# Tuning a minibinder against a polymorphic toxin type 43 protein

The target is a polymorphic toxin type 43 domain-containing protein from Burkholderiaceae, possibly just one domain of it: MKNYYPSGGGVEFVYDPTTSTFAVGAPKAGLFDGSPHQKLVQSIGAKDGNVVGGTFSRAPDGSIITTENSGHYGQNWTPQIEKQFQEWLSKRVGVTVNHQRWGSR

The starting design is a 76-residue minibinder: QKHLYRRIARYIPKDVEVKVELDKDGLKSLTIEVSNKIAFNIAIKVSKILPPNYAIILRDIGDDTMRMTFKRLPPQ

Folding the sequences together gives this model.
Amino acid sequence: MKNYYPSGGGVEFVYDPTTSTFAVGAPKAGLFDGSPHQKLVQSIGAKDGNVVGGTFSRAPDGSIITTENSGHYGQNWTPQIEKQFQEWLSKRVGVTVNHQRWGSR
Amino acid sequence: QKHLYRRIARYIPKDVEVKVELDKDGLKSLTIEVSNKIAFNIAIKVSKILPPNYAIILRDIGDDTMRMTFKRLPPQ
């Protein structure tokens, strides 16, 4: 299958800043109870209130784009968690991480 | 499924030790330890072919090393 950099969706992720644990996957609605992001949170054993969620993708220039597009966990982002996450991810991927805030946050 | 292991393995460097757990339904879990940059590249590529009942869990174990687990999720 041909793969393109996602322009509108990306790969769904959750991040637990208390344990620095990152999980990705695409569990489909209807296959599991709960949302895709909720199932990912269960997979790492995290508490709902500790976790942020969104999507990530690789841009054509090789940088990483992250979003807060998660219905259940997008509201948990704070400026402090954003700073922690961007530092954690950029250090590990070795490229610029461009984080896109959801809404007026 | 048995061939999911092979599909994931295509993205894993040949010199990386792979710990595999299988059952009658196929791949239950696959665990590797790779450098951080390699881990995220694998996660992006494998996420596009991963069945909906699997997740990729990345845990930083220090010294520029990421433990990746490709895990079958239990039903609700």

The site combines a target strand carrying F22 and V24 with a helix presenting W88, L89, R92 and V93. The binder pairs its third strand with that strand and sets its second helix against the hydrophobic surface alongside. Its C-terminal tail reaches another helical stretch of the target, around K39.

All structures and outcomes here are computed predictions, and none has been measured. Each variant makes substitutions in the baseline, meaning the best binder so far.

## 1. K48P

How is predicted binding affected by K48P? It isn't, really.

Binder K48 sits in the loop just after the second helix and only grazes target Y4. Proline finds no lasting contact. Elsewhere, binder F40 gains packing on target R92, while contacts with target P27 and K39 drop away. The baseline keeps its lysine.

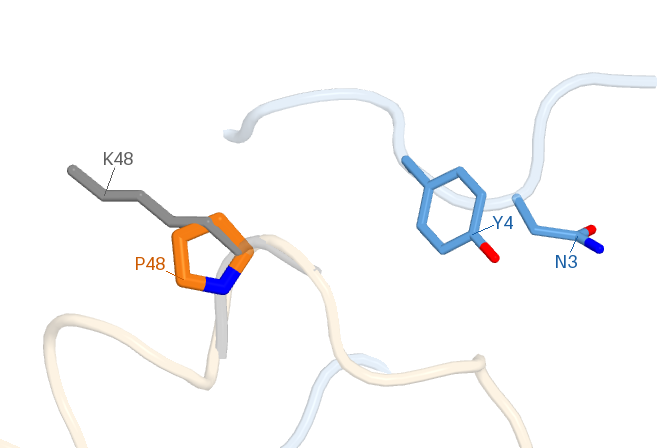
K48P beside target N3 and Y4, with the old side chain in gray, the new one in orange and target residues in blue. Here and below, any dashes link polar atoms that lie close in one sampled model; the text follows the consensus of the predictions, so the two can differ.

## 2. N41S

Does N41S damage binding to the target? It doesn't; predicted binding is stable.

On the binder's second helix, N41 hydrogen-bonds to target R58. The shorter serine loses that bond at no apparent cost, suggesting it contributes little. The substitution is not kept.

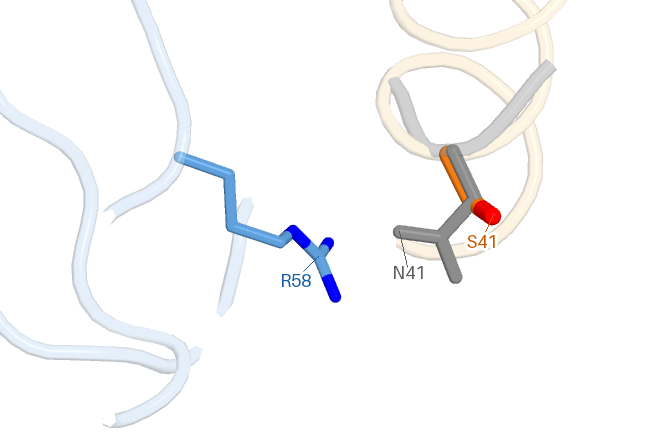
N41S and target R58.

## 3. S47D

Is S47D an upgrade? No, it is a predicted downgrade.

Binder S47, at the end of the second helix, rests against target V11. Aspartate loses this contact, and the variant suffers even though binder D60 gains a backbone hydrogen bond to target S20. A charged group is probably a poor neighbor for the nonpolar valine. Serine stays.

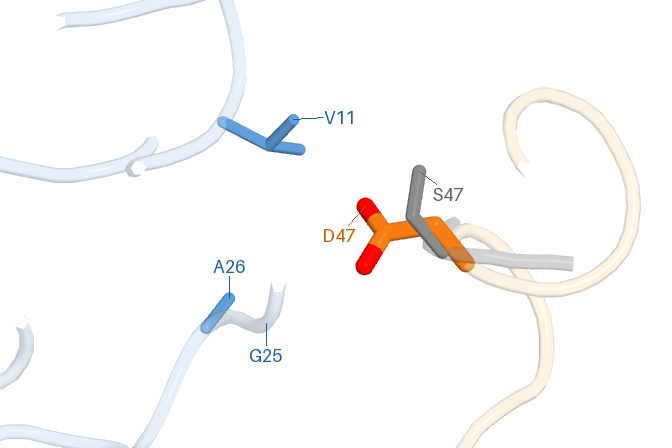
S47D with target V11, G25 and A26.

## 4. I56G

What does I56G do to modelled binding? Very little.

In the binder's third strand, I56 both packs against target V24 and hydrogen-bonds to it, backbone to backbone. Glycine gives up the packing but keeps the bond, so strand pairing seems to matter more here than the side chain. The baseline is unchanged.

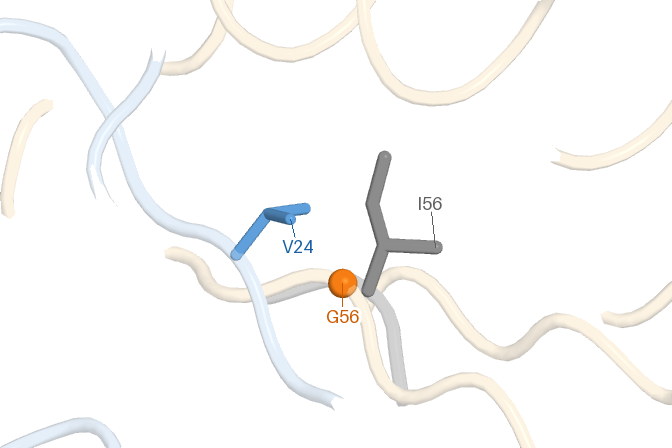
I56G and target V24.

## 5. R59Q

Does R59Q harm binding? No, it is expected to hold steady.

Binder R59, also in the third strand, lies against target T21 and hydrogen-bonds to it. Glutamine only brushes it. Meanwhile, binder K71 gains a hydrogen bond to the backbone of target S43, and binder P74 loses its bond to target K39. Arginine looks dispensable, but with nothing gained it remains.

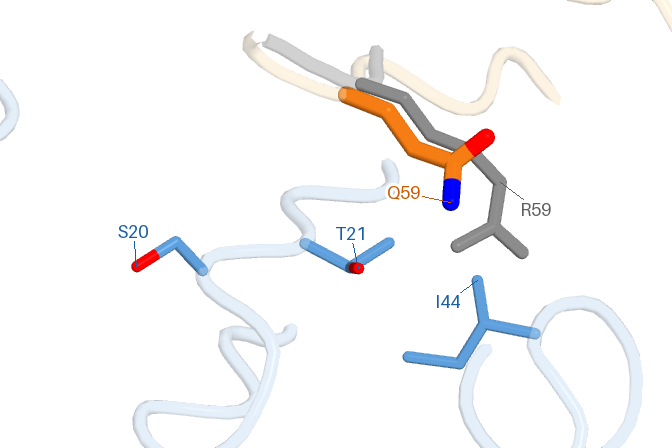
R59Q with target S20, T21 and I44.

## 6. D60S

Is D60S a step up? No, the prediction is more of a sidestep.

The salt bridge from binder D60, in the third strand, to target R92 becomes a hydrogen bond from serine. Binder L73 also picks up packing on target S43. A neutral polar partner appears to serve the target's arginine about as well, and the baseline retains aspartate.

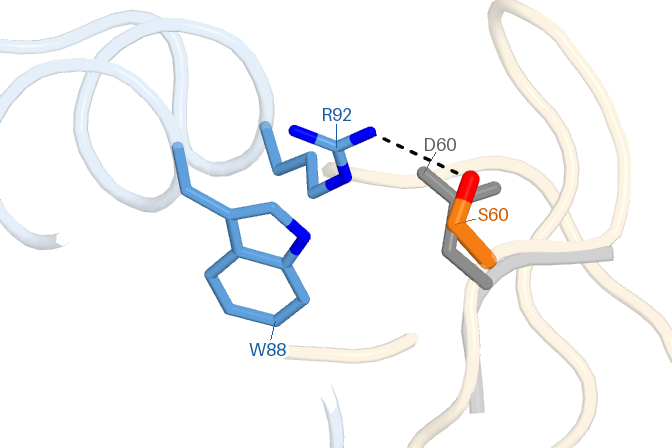
D60S with target W88 and R92.

## 7. K37R and I56V

How do K37R and I56V together affect predicted binding? Hardly at all.

Both are conservative. Arginine in the binder's second helix preserves the backbone hydrogen bond to target R92, and valine preserves both the bond and the packing with target V24. Binder P74 again loses its bond to target K39 without evident harm. Neither substitution is carried forward.

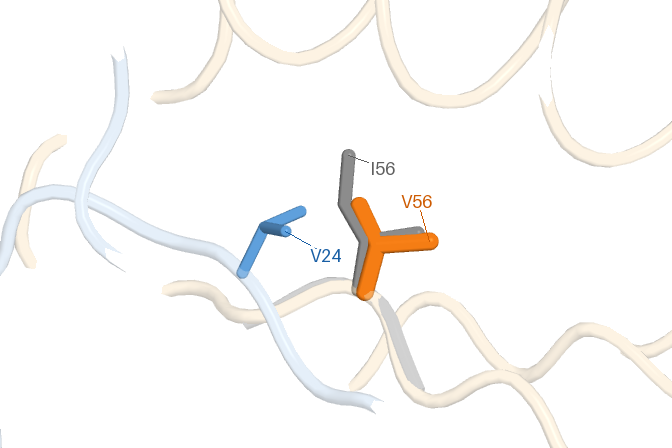
I56V and target V24.

## 8. L73W

Does L73W weaken binding? It doesn't; computed binding is about level.

In the binder's tail, L73 leans on target F32 and K39. Tryptophan instead lies across target K39, Q42 and S43 and hydrogen-bonds to the K39 backbone. Other binder residues gain contacts with target R92 and S43 but lose them with P27 and K39. The large ring seems to rearrange the interface without improving it, so leucine stays.

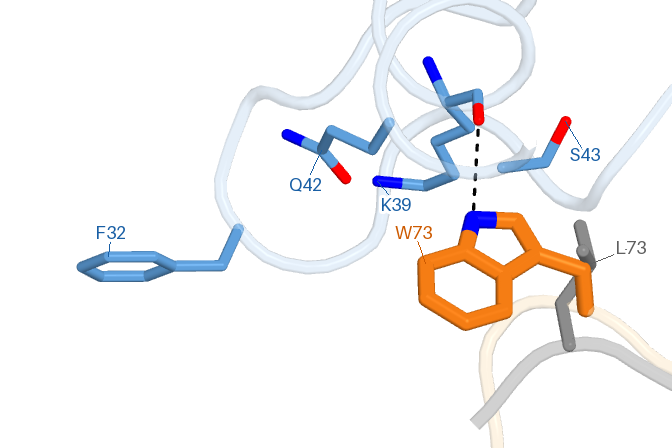
L73W with target F32, K39, Q42 and S43.

## 9. M66V

Is M66V an upgrade? No, it is modelled as a downgrade.

From the binder's fourth strand, M66 reaches target W88 and R92. Valine holds on to neither, and new packing between binder F40 and target R92 does not make up for it. Both side chains are hydrophobic, so the likely problem is valine's shorter reach. Methionine is retained.

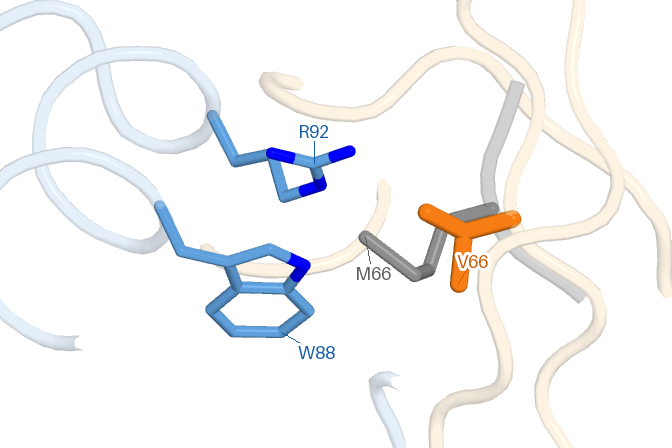
M66V with target W88 and R92.

## 10. K37R

How does predicted binding respond to K37R alone? It barely moves.

This time the backbone hydrogen bond from binder position 37 to target R92 is lost, leaving only a glancing contact. That bond appears to carry little weight, and the starting design remains the baseline.

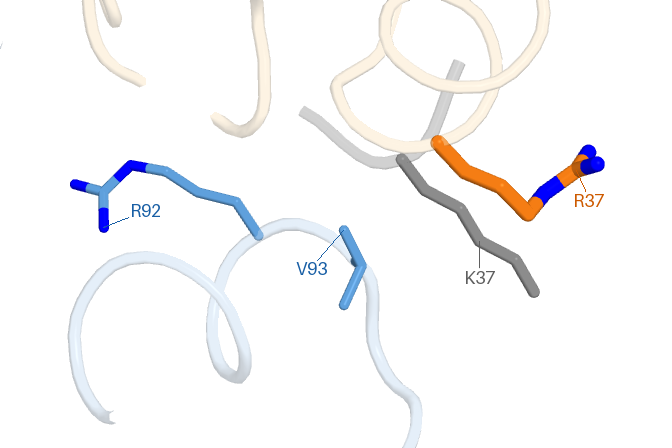
K37R with target R92 and V93.

## 11. L73A

Does L73A damage binding? It doesn't; predicted binding improves.

Alanine gives up leucine's packing on target F32 and K39 and only skims S43. However, neighboring binder P74 now settles against target Q42 and S43. Binder K71 also bonds to the target S43 backbone, while binder P52 loses its packing on target P27.

The K71 bond also appears with R59Q and L73W, neither of which helps, so the likelier explanation is that a small residue lets the proline seat itself. L73A joins the baseline.

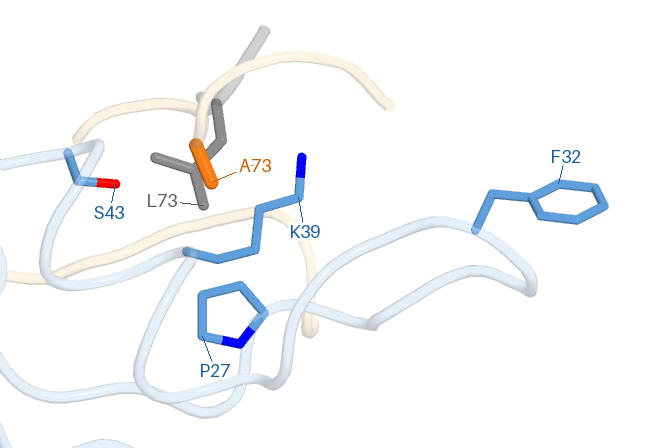
L73A with target P27, F32, K39 and S43.

## 12. S47I

Is S47I an upgrade? Yes, a predicted upgrade.

Where serine meets only target V11, isoleucine covers both V11 and V24. Binder D60 also gains a backbone hydrogen bond to target S20 and packing on target W88. Taken with the poor result for aspartate, this suggests that position 47 faces a patch best matched by a nonpolar side chain. S47I is carried forward.

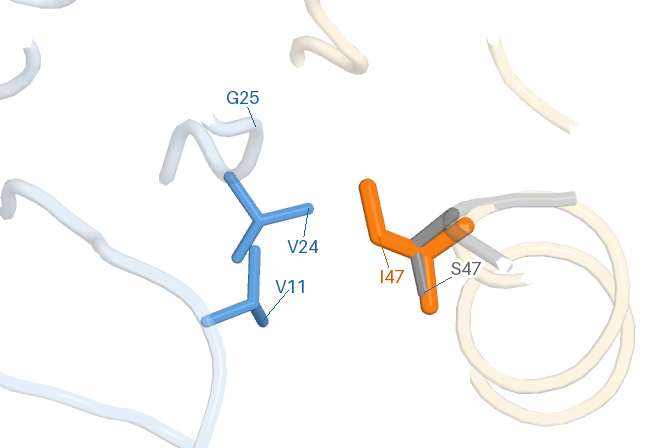
S47I with target V11, V24 and G25.

## 13. P74M

How is modelled binding affected by P74M? Negatively.

In this baseline, binder P74 nestles against target Q42 and S43. Methionine loses both and merely grazes target K39. Proline's compact, rigid ring probably holds the tail in a way that a flexible side chain cannot, and it stays.

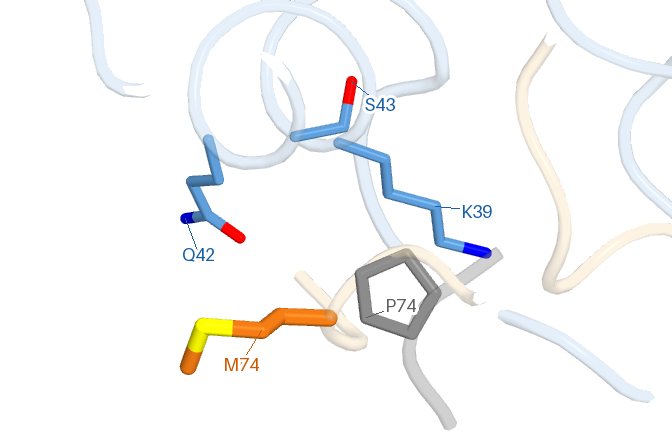
P74M with target K39, Q42 and S43.

## 14. K37Y and P74S

Do K37Y and P74S together hurt binding? They do; binding is predicted to suffer.

At binder position 37, tyrosine is as marginal against target R92 and V93 as lysine. Serine at 74 loses the packing on target Q42 and S43. The contacts point to the tail, although this variant cannot separate the two substitutions. Both are dropped.

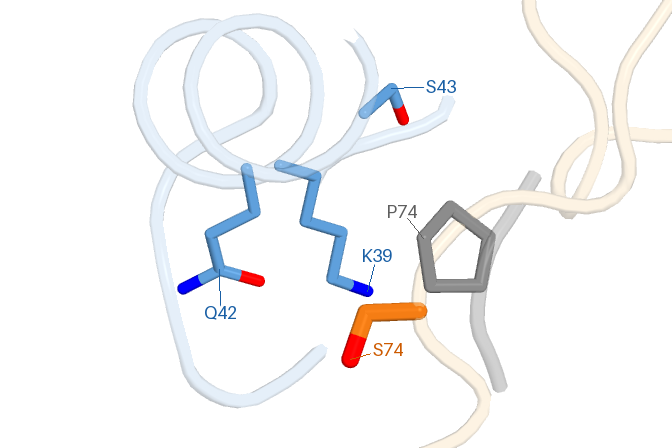
P74S with target K39, Q42 and S43.

## 15. K48P

Is K48P an upgrade on the current baseline? Yes, it is computed to be one.

Binder K48 has no stable target contact here, and proline lightly touches target N3 and Y4. Such faint contacts do not explain the gain. The same substitution is neutral in the starting design, so its value seems to depend on context, perhaps by stiffening the loop next to the binder's new I47. K48P enters the baseline.

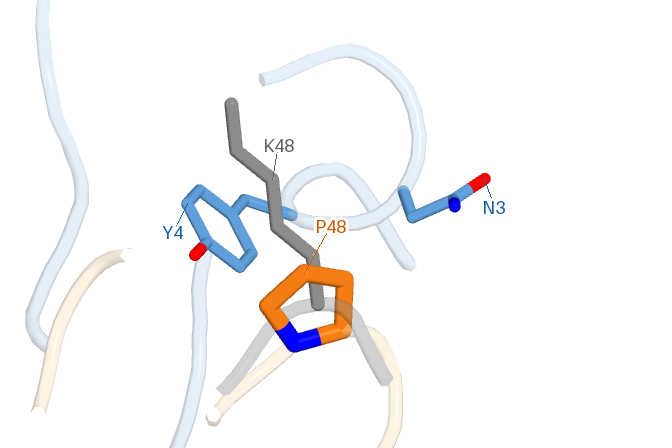
K48P with target N3 and Y4.

## 16. R59V and P74L

What do R59V and P74L do to predicted binding? They weaken it.

Binder R59 now only brushes target T19, S20 and T21. Valine packs against T21, but adjacent binder D60 loses its backbone bond to target S20. In the tail, leucine keeps proline's contact with target Q42 and loses S43. Either substitution could be responsible, and neither is kept.

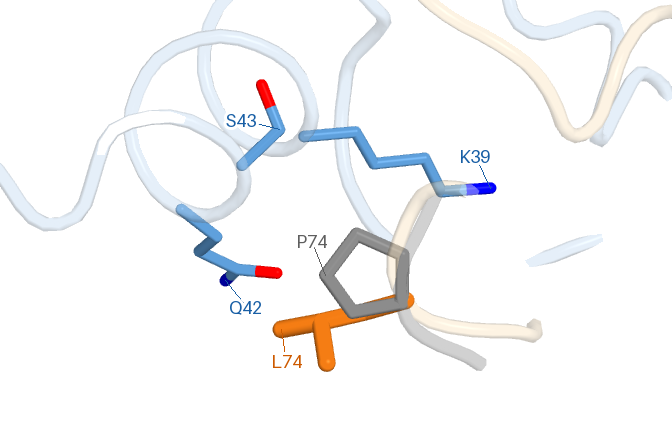
P74L with target K39, Q42 and S43.

## 17. I44D

Does I44D damage binding? No, modelled binding is stable.

Binder I44, on the second helix, makes only slight contact with target Y4 and R58. Aspartate forms a salt bridge with that arginine and packs against target M1, while binder F40 loses its packing on target W88. The gains and losses may cancel. Isoleucine remains.

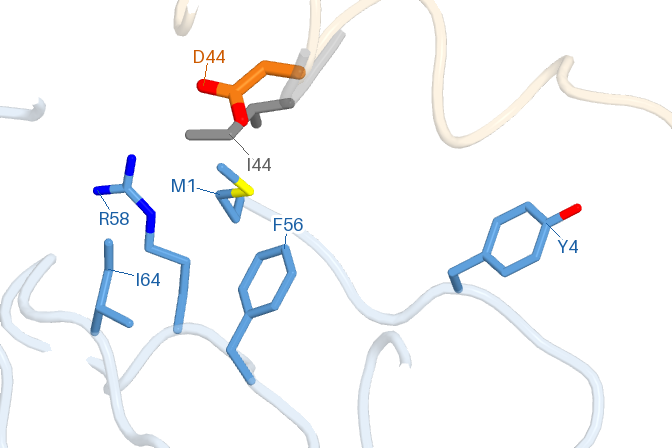
Binder I44D with target M1, Y4, F56, R58 and I64.

## 18. V34A and N36K

Are V34A and N36K an upgrade? Yes, the pair is a predicted upgrade.

Position 34, in the binder's second strand, has no lasting target contact as valine or alanine. On the second helix, lysine at 36 packs against target R92 as asparagine does, but brings two positive charges close together, which is normally unfavorable.

The benefit may come from better seating of that helix: binder K37, I44 and I47 gain packing on target R92, V93 and F56, respectively, although binder D60 loses its packing on target W88. Neither substitution can be credited alone, and both are kept.

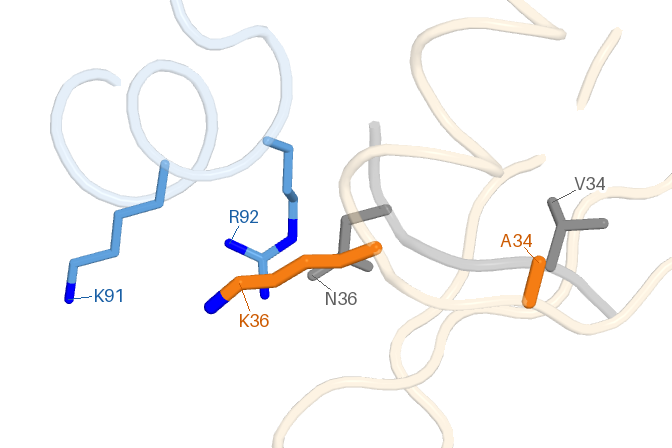
N36K and V34A with target K91 and R92.

## What this target wants from a binder

The best design carries V34A, N36K, S47I, K48P and L73A: QKHLYRRIARYIPKDVEVKVELDKDGLKSLTIEASKKIAFNIAIKVIPILPPNYAIILRDIGDDTMRMTFKRAPPQ

It is predicted to bind far better than the starting design, and its interface is modelled with confidence.

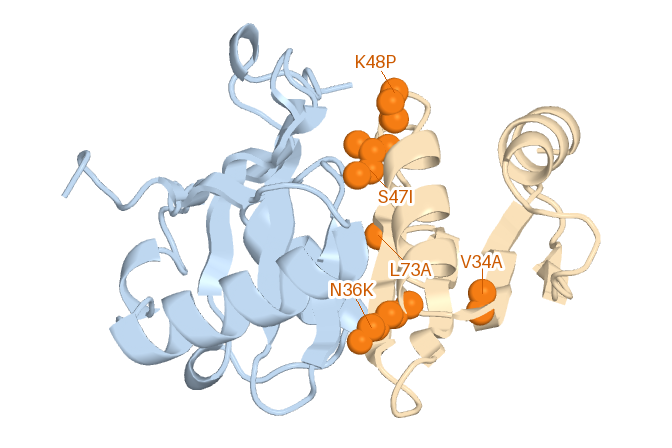
The whole final complex, with the target in pale blue, the binder in pale orange and side chains that differ from the start as orange spheres.

The predictions favor a paired strand backed by hydrophobic packing. Binder positions 56, 58 and 60 form backbone hydrogen bonds with target V24, F22 and S20, and the side chains at 56 and 60 show some tolerance for change. Binder F40, never substituted here, sits among target F22, W88, L89, R92 and V93. Around it, the favored choices are a long nonpolar residue such as methionine at 66, to reach target W88 and R92, and isoleucine at 47, which ends up against target Y4, V24 and F56.

In the binder's loops, the predictions favor a small residue at 73, proline at 74 and, once I47 and A73 are present, proline at 48. A34 and K36 are supported only as a pair. Individual polar contacts seem to count for less, since removing a hydrogen bond to target R58 or adding a salt bridge to it changes little.

The things to avoid, by these predictions, are a negative charge at binder position 47, a short side chain at 66 and replacing P74 once it is seated against the target.